Q: How does a small antibody domain hold a protein surface that is mostly greasy but edged with charge? The greasy part rewards nonpolar side chains that fill space, while each charged group needs a suitable partner or it pays for losing water. The target is HapK, a REDY-like bacterial protein, and the binder is a nanobody. Both are numbered sequentially along the chains shown.
Target, HapK: MRIVVLFNLKPGVDPEAYEAWARGTDIPGVNALASVHRFTVHKATGLFGTDAPSPYQYVEIIDLPAMDAFVADISNPEFQKVAAAFGEFADNPQFILTEDL
Starting nanobody: EVQLVESGGGLVQPGGSLRLSCAASGRTSNIFYAGWYRQAPGKGRELVAGIESSGRPDGYADSVKGRFTISRDNAKNTLYLQMNSLRPEDTAVYYCAFVDLTFDSGGLDVTYYWGQGTLVTVSS

Folding the sequences together gives this model.
């Protein structure tokens, strides 16, 4: 399964502070989980073919070969600290469950 | 908020078959993961088979691959485990579980919903 996370930063959050935390903590921490094949975080740079901004500032993609193993890993208190910190940056993030066609 | 009721357990001869059912009620939409677990006497609970919300099997324990098949009927909110070629070592209490993930200001929350279990005994 692949989880797609769409979000904007909370009002007043410095994007550089979030991005520094994402590079230093979130990306390494999530990729270190045995259950995660790959975790990537993407900064939106615009909408194709228009000057309008993206409706979401950031996109995360979590590639999970086994859901059971992921549930066990995220129950770890150290990961829960990383998830709580994400909650301080992200404004109502949307976790979208997807399957390959 | 989710209630699970297992059925279909019983006594069966080696080489026999059983089909377990898990009827779910309450809020069952947007459940991240569902699965069958088993616990043999004096052992810990182990995953047998898992299934995604889409109905795609997530995986099988090595000891049951090729013999057991997980499926779900989302319209009936029912999870199934077809157990074929049963062996004495498959003797256990079988549990279904639904696993919900939620995100809020406190982070990521994992909630397990368990059934009461159904006993499977494989013996001559």
């Amino acid at each position: 399964m692949r989880i797609v996370v769409l979000f904007n930063l909370k009002p007043g959050v410095d994007p550089e502070a979030y991005e520094a935390w994402a590079r230093g903590t979130d990306i390494p921490g999530v990729n270190a989980l045995a259950s995660v094949h790959r975790f990537t975080v993407h900064k939106a740079t615009g909408l194709f073919g228009t000057d309008a901004p993206s409706p979401y500032q950031y996109v995360e993609i979590i590639d999970l070969p086994a859901m059971d193993a992921f549930v066990a890993d995220i129950s770890n208190p150290e990961f829960q600290k990383v998830a709580a910190a994400f909650g301080e940056f992200a404004d109502n993030p949307q976790f979208i469950l997807t399957e390959d066609l | 908020e989710v209630q699970l009721v297992e059925s279909g357990g019983g006594l069966v001869q080696p080489g026999g078959s059983l089909r377990l059912s898990c009827a779910a009620s309450g809020r069952t939409s947007n459940i991240f993961y569902a699965g069958w677990y088993r616990q043999a006497p004096g052992k810990g609970r182990e995953l047998v088979a898992g299934i995604e919300s889409s109905g795609r099997p997530d995986g099988y324990a090595d000891s049951v691959k090729g013999r057991f098949t997980i499926s779900r009927d989302n319209a009936k909110n029912t999870l199934y485990l077809q157990m074929n070629s049963l062996r004495p070592e498959d003797t256990a209490v079988y549990y279904c579980a639904f696993v919900d993930l939620t995100f809020d200001s406190g982070g990521l929350d994992v909630t397990y919903y368990w059934g009461q279990g159904t006993l499977v005994t494989v013996s001559s």

A: On the target, M67, V71 and I74 line a helix, with F79, F86, F95 and L97 nearby. The acids D68 and E99 interrupt this surface. In the starting model, the binder's F32 (CDR1) and F103 (CDR3) cover greasy patches, while D58 (CDR2) hydrogen-bonds to the backbone of M67 and D68. Structures and binding verdicts alike are computed from a modelled interface, not measured.

Q: Take Y33F/G107I/L108V first, one mutation in CDR1 and two in CDR3. Does the trio make this nanobody a weaker binder of HapK?

A: No, predicted binding is about unchanged, and the starting design stays the best so far. F33 keeps Y33's contacts with the target's M67 and D68, so the lost hydroxyl seems to matter little there. V108 keeps its backbone hydrogen bond to Q80 but loses L108's contact with I74, perhaps because valine is shorter. I107 adds only a faint touch on Q80.

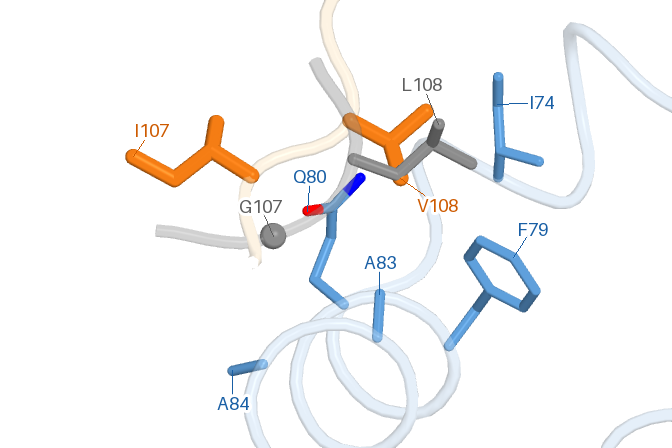
L108V and G107I in the binder's CDR3, near I74, F79, Q80, A83 and A84 of the target, with the old side chain gray, the new one orange and the target's residues blue. Dashes in these pictures mark polar contacts in a single prediction; some don't hold up in repeat predictions, and the text doesn't count them.

Q: I would like to ask whether S54R, in CDR2, is bad news for binding.

A: Yes, it is predicted to be bad news: binding is worse, and S54 stays. S54 hydrogen-bonds to the target's E99. Arginine's positive charge might look like a good match for that acid, but the model finds no reliable placement for the variant. Arginine's much greater bulk may be the trouble, though there are no new contacts to confirm it.

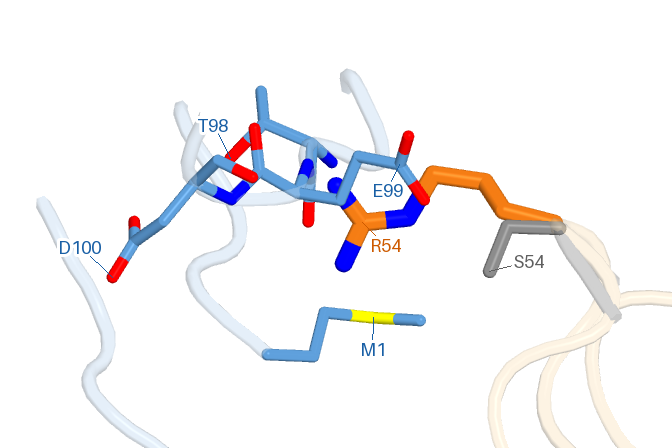
S54R laid onto the earlier design's pose, near M1, T98, E99 and D100 of the target.

Q: How does E52D/F103M/G106M, one mutation in CDR2 and two in CDR3, stack up against the best design so far?

A: Far behind it, by prediction, so none of the three is kept. E52 lies against the target's M1, F103 fills a patch made by F86, G87, P93 and F95, and G106 only grazes A84. The variant has no trustworthy pose. Swapping an aromatic ring for flexible methionine at 103 may contribute, but the three mutations can't be separated here.

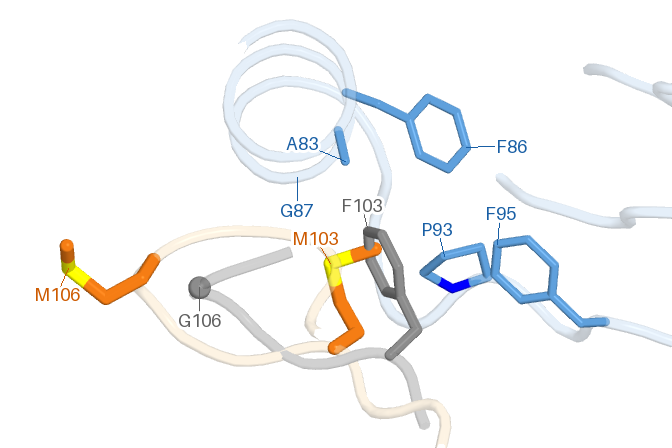
F103M and G106M in the binder's CDR3, near A83, F86, G87, P93 and F95 of the target.

Q: F103L changes that CDR3 position alone. Does it make the nanobody a weaker binder?

A: Yes, far weaker by prediction, and F103 stays. This step isolates the position: leucine is greasy too, yet the modelled interface loses its definition. The likely reason is that leucine lacks the broad, flat ring that F103 sets against F86, G87, P93 and F95.

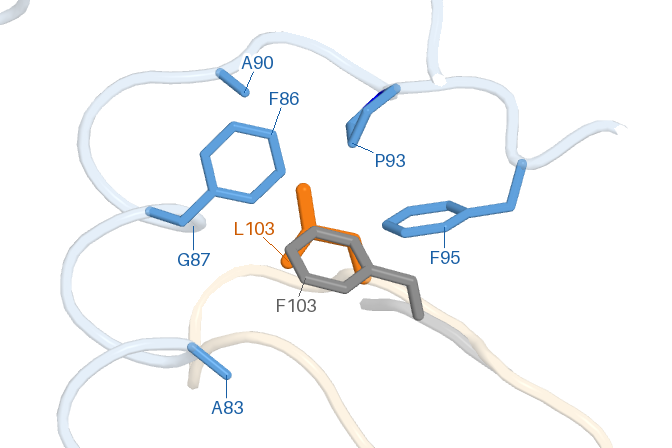
F103L in the binder's CDR3, near A83, F86, G87, A90, P93 and F95 of the target.

Q: Is F32L/E52M/D58T bad news for binding? It touches CDR1 once and CDR2 twice.

A: Yes, the prediction is worse binding, and the best design so far is unchanged. F32 covers I3, M67, F70, V71 and L97 of the target, E52 meets M1, and D58 touches A66 and M67 while its side chain hydrogen-bonds to the backbone of M67 and D68. Threonine is uncharged and may replace D58 poorly, but with no dependable pose the blame can't be divided.

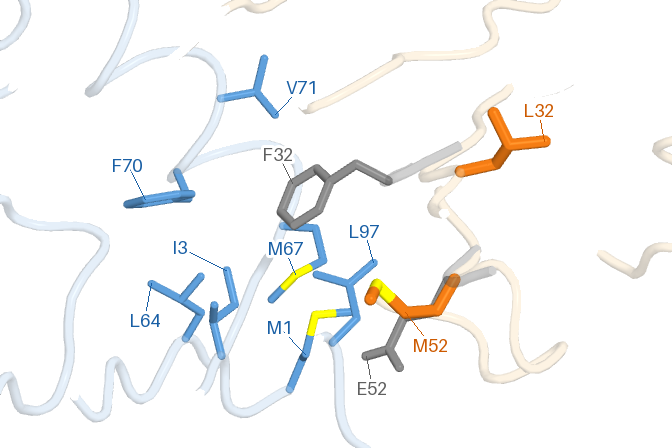
F32L and E52M laid onto the earlier design's pose, near M1, I3, L64, M67, F70, V71 and L97 of the target.

Q: How does F32Y/S54L/R56S compare with the best design so far? The first mutation is in CDR1, the others in CDR2.

A: It is predicted to fall far behind, and is dropped. Y32 brings a hydroxyl to a greasy patch, and L54 can't make S54's side-chain hydrogen bond to the target's E99. Either could hurt. R56 has no lasting contact to lose at this stage. The variant's pose is unreliable, so the shares stay unknown.

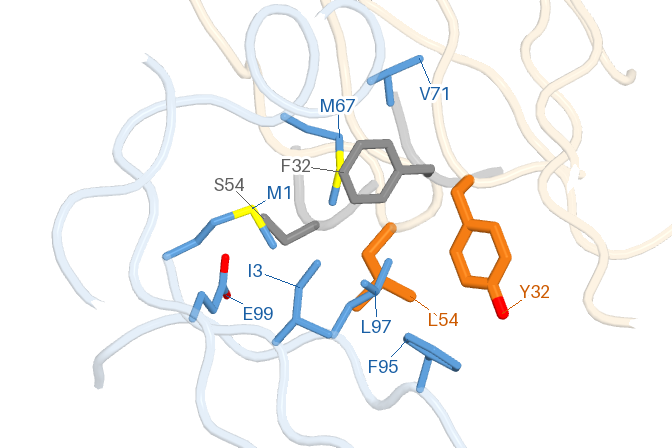
F32Y and S54L in the binder, near M1, I3, M67, V71, F95, L97 and E99 of the target.

Q: Does Y112L, near the end of CDR3, weaken the binder?

A: Yes, and by a large margin in the prediction, so Y112 stays. Its one listed contact is with the target's V71, which leucine might be expected to keep. That contact doesn't account for so large a loss. Perhaps the tyrosine also helps to hold the loop in shape, but the model gives no settled pose to check this against.

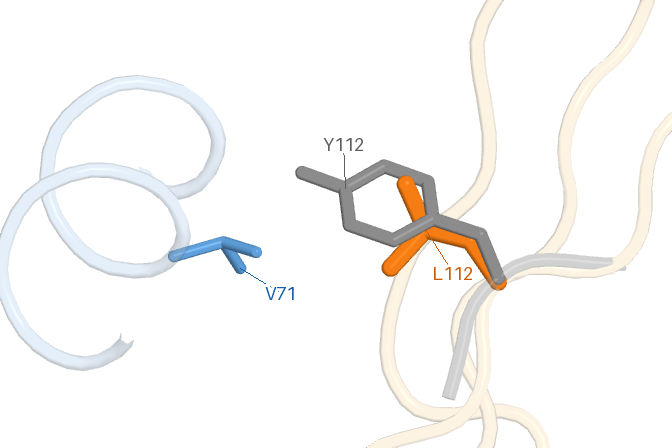
Y112L laid onto the earlier design's pose, near V71 of the target.

Q: Is Y33M, in CDR1, bad news for binding?

A: No, it is good news: predicted binding is better, and M33 is carried forward. M33 touches the same target residues as Y33, M67 and D68. Flexible, nonpolar methionine may suit its neighbor M67 a little better. Elsewhere, the binder's L101 now reaches F70 and L108 reaches F79, so the gain may be partly indirect.

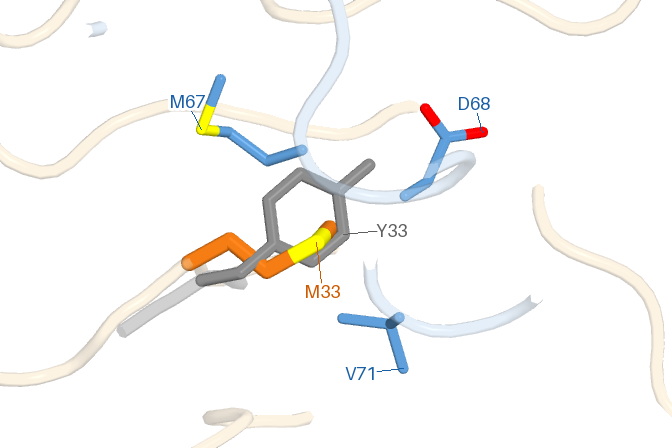
Y33M in the binder's CDR1, near M67, D68 and V71 of the target.

Q: With M33 in place, how does D58M in CDR2 stack up against the best design so far?

A: Far behind it, by prediction, and D58 stays. D58 lies close to the target's D68, a like charge, so removing the acid could seem helpful. But its side chain also hydrogen-bonds to the backbone of M67 and D68, which methionine can't do. Losing those bonds probably costs more than easing the repulsion gains.

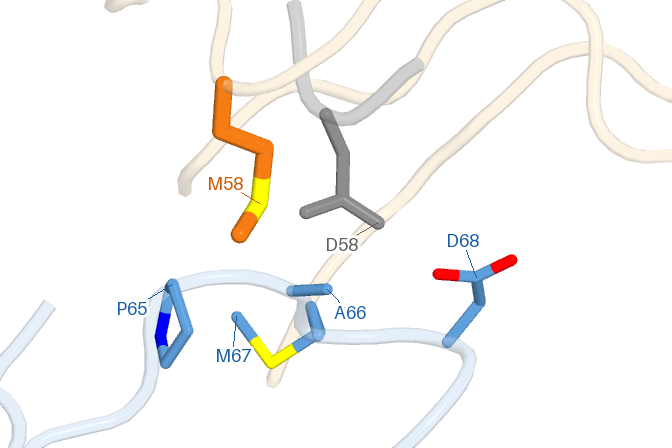
D58M in the binder's CDR2, near P65, A66, M67 and D68 of the target.

Q: Does F32Y/F103Y/L108I, with one mutation in CDR1 and two in CDR3, make a weaker binder?

A: Yes, a far weaker one is predicted, and nothing is carried forward. Both tyrosines keep a ring but add a polar hydroxyl where F32 and F103 meet mostly greasy target residues. That may be the cost. I108 replaces a leucine that touches I74 and F79, and with no firm pose its part can't be judged.

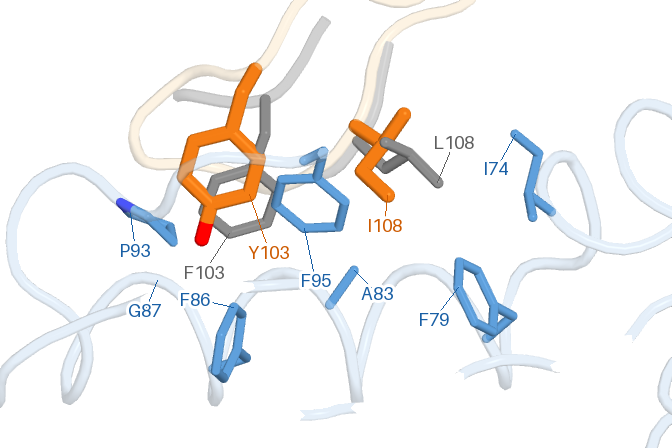
F103Y and L108I in the binder's CDR3, near I74, F79, A83, F86, G87, P93 and F95 of the target.

Q: Is R56Y/L101F/L108T bad news? R56 is in CDR2, the other two in CDR3.

A: Yes, the predicted loss is large, and the best design so far stands. L101 touches the target's F70 and I74, L108 touches I74 and F79, and R56 only brushes P65. T108 puts a smaller, more polar side chain against greasy neighbors, a plausible cost. F101 and Y56 are bulky newcomers whose effects can't be told apart without a clear pose.

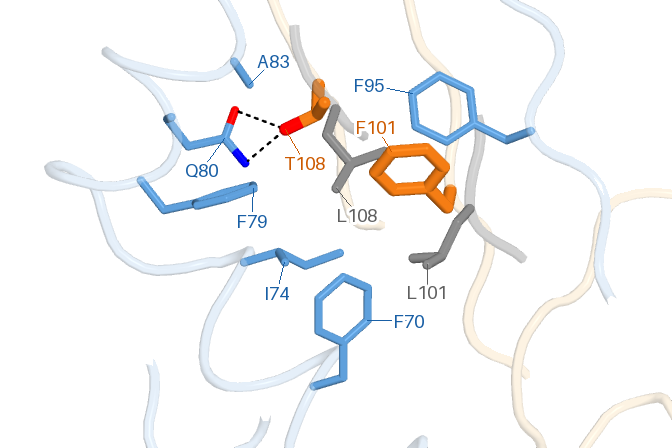
L108T and L101F in the binder's CDR3, near F70, I74, F79, Q80, A83 and F95 of the target.

Q: How does F103W/S105D/L108F, all in CDR3, compare with the best design so far?

A: Ahead of it, by prediction, and all three mutations are carried forward. W103 keeps F103's contacts and adds A83. D105 forms a salt bridge with the target's K10 and touches G87, where S105 had only faint contacts. F108 keeps I74, F79 and the backbone hydrogen bond to Q80, and adds F95. Larger aromatics and a matched charge fit the gain, but no single mutation earns the credit.

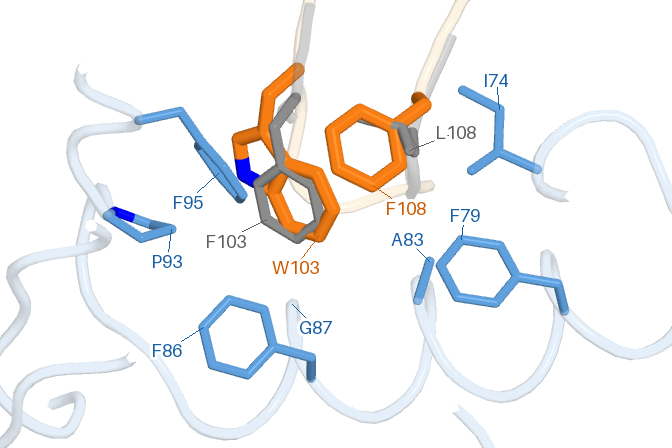
F103W and L108F in the binder's CDR3, near I74, F79, A83, F86, G87, P93 and F95 of the target.

Q: Does F32D/E52M/L101V, one mutation in each CDR, weaken this design?

A: No, it is predicted to be stronger, and all three are carried forward. D32 keeps only L97 of F32's contacts with M67, F70, V71 and L97, which looks like a loss. M52 still touches M67, now without E52's charge, and V101 trades I74 for V71. The binder's Y37 also gains a hydrogen bond to D68, and R56 now meets E99. The gain may come from these changes despite D32, but the trio hides the shares.

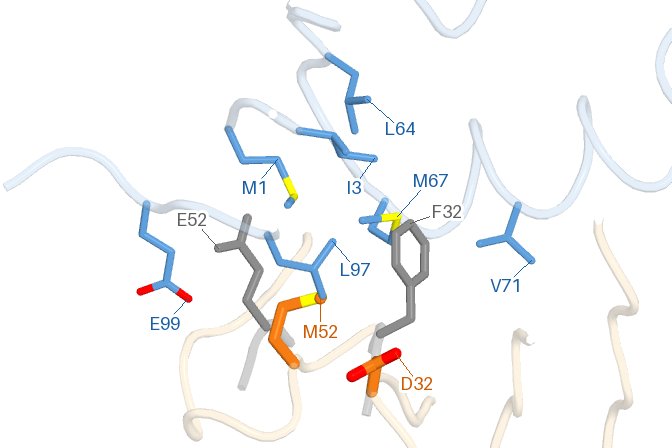
F32D and E52M in the binder, near M1, I3, L64, M67, V71, L97 and E99 of the target.

Q: Is D58Y, back in CDR2, bad news for binding?

A: Yes, predicted binding is worse, and D58 stays. Y58 still touches the target's M67 but loses A66 and the hydrogen bonds to the backbone of M67 and D68. Y37's bond to D68 goes too. Aromatic bulk doesn't seem to make up for the small acid.

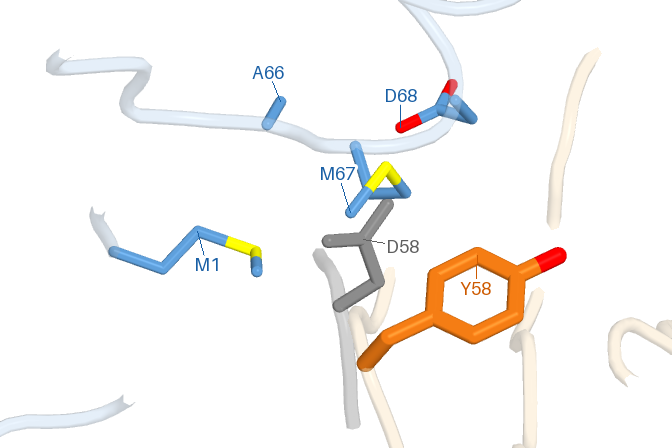
D58Y in the binder's CDR2, near M1, A66, M67 and D68 of the target.

Q: How does G106P, in CDR3, stack up against the best design so far?

A: Behind it, by prediction, so G106 stays. The contacts don't explain this: P106 gains a backbone hydrogen bond to the target's A84 and touches A84 and G87, where glycine barely reached. The only listed loss is D32's contact with L97. Proline's rigidity may strain the loop, but that is a guess.

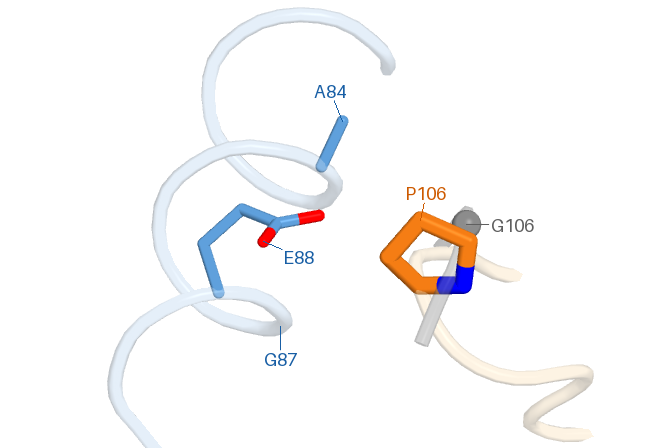
G106P in the binder's CDR3, near A84, G87 and E88 of the target.

Q: Does D32L, in CDR1, make a weaker binder?

A: No, a stronger one is predicted, and L32 is carried forward. D32 touches only the target's L97, while L32 touches L97 and M67. Both are nonpolar, so a greasy side chain should suit them better than a charged one. As a single mutation, it gets the credit itself.

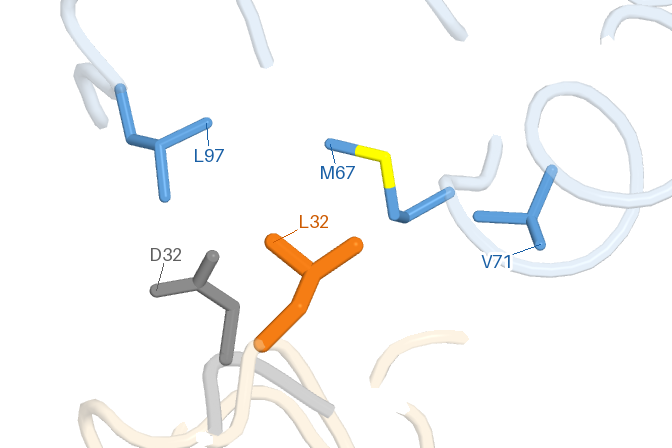
D32L in the binder's CDR1, near M67, V71 and L97 of the target.

Q: Is M52I/S54I/F108L, two mutations in CDR2 and one in CDR3, bad news?

A: Yes, binding is predicted to be far worse, and all three are dropped. I52 loses M1, I54 loses the hydrogen bond to E99, and L108 keeps I74 but loses F79 and F95. D105's salt bridge with K10 disappears as well. Lost polar bonding and lost aromatic surface both fit the result, in unknown proportions.

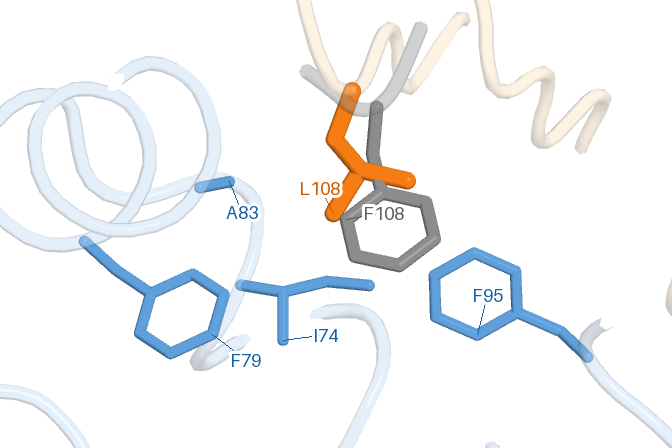
F108L in the binder's CDR3, near I74, F79, A83 and F95 of the target.

Q: Which design ends up best, and what does this target want from a binder?

A: The best is the one carrying F32L/Y33M/E52M/L101V/F103W/S105D/L108F, predicted to bind far better than the start.
Final nanobody: EVQLVESGGGLVQPGGSLRLSCAASGRTSNILMAGWYRQAPGKGRELVAGIMSSGRPDGYADSVKGRFTISRDNAKNTLYLQMNSLRPEDTAVYYCAFVDVTWDDGGFDVTYYWGQGTLVTVSS

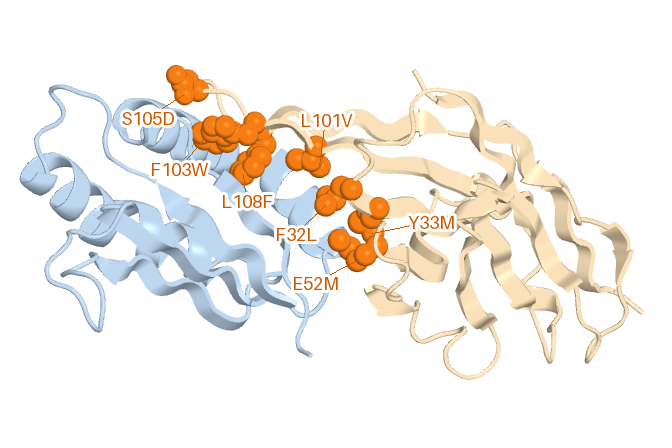
The whole final complex, with the target pale blue, the binder pale orange and the side chains that differ from the start shown as orange spheres.

A: The predictions favor a broad aromatic at 103, against F86, G87, P93 and F95. Leucine alone fails badly there, and tryptophan appears in a winning trio. Position 108 seems to want a large nonpolar side chain, with phenylalanine reaching I74, F79 and F95, though it is never tested alone. In CDR1, methionine at 33 and leucine at 32 suit the greasy surface around M67, with leucine shown to beat aspartate but never compared alone with the original phenylalanine.

Polar groups pay where they have a partner. D58 is best left alone, since every replacement tried comes with a loss. S54 also looks worth keeping for its bond to E99, with arginine the only change there tested singly. D105 can pair with K10, and R56 pairs with E99 in the final model. Y112 and G106 are also best kept, for reasons the contacts don't settle. What to avoid is polarity without a partner on the greasy patch, and bulk where a small side chain already bonds well.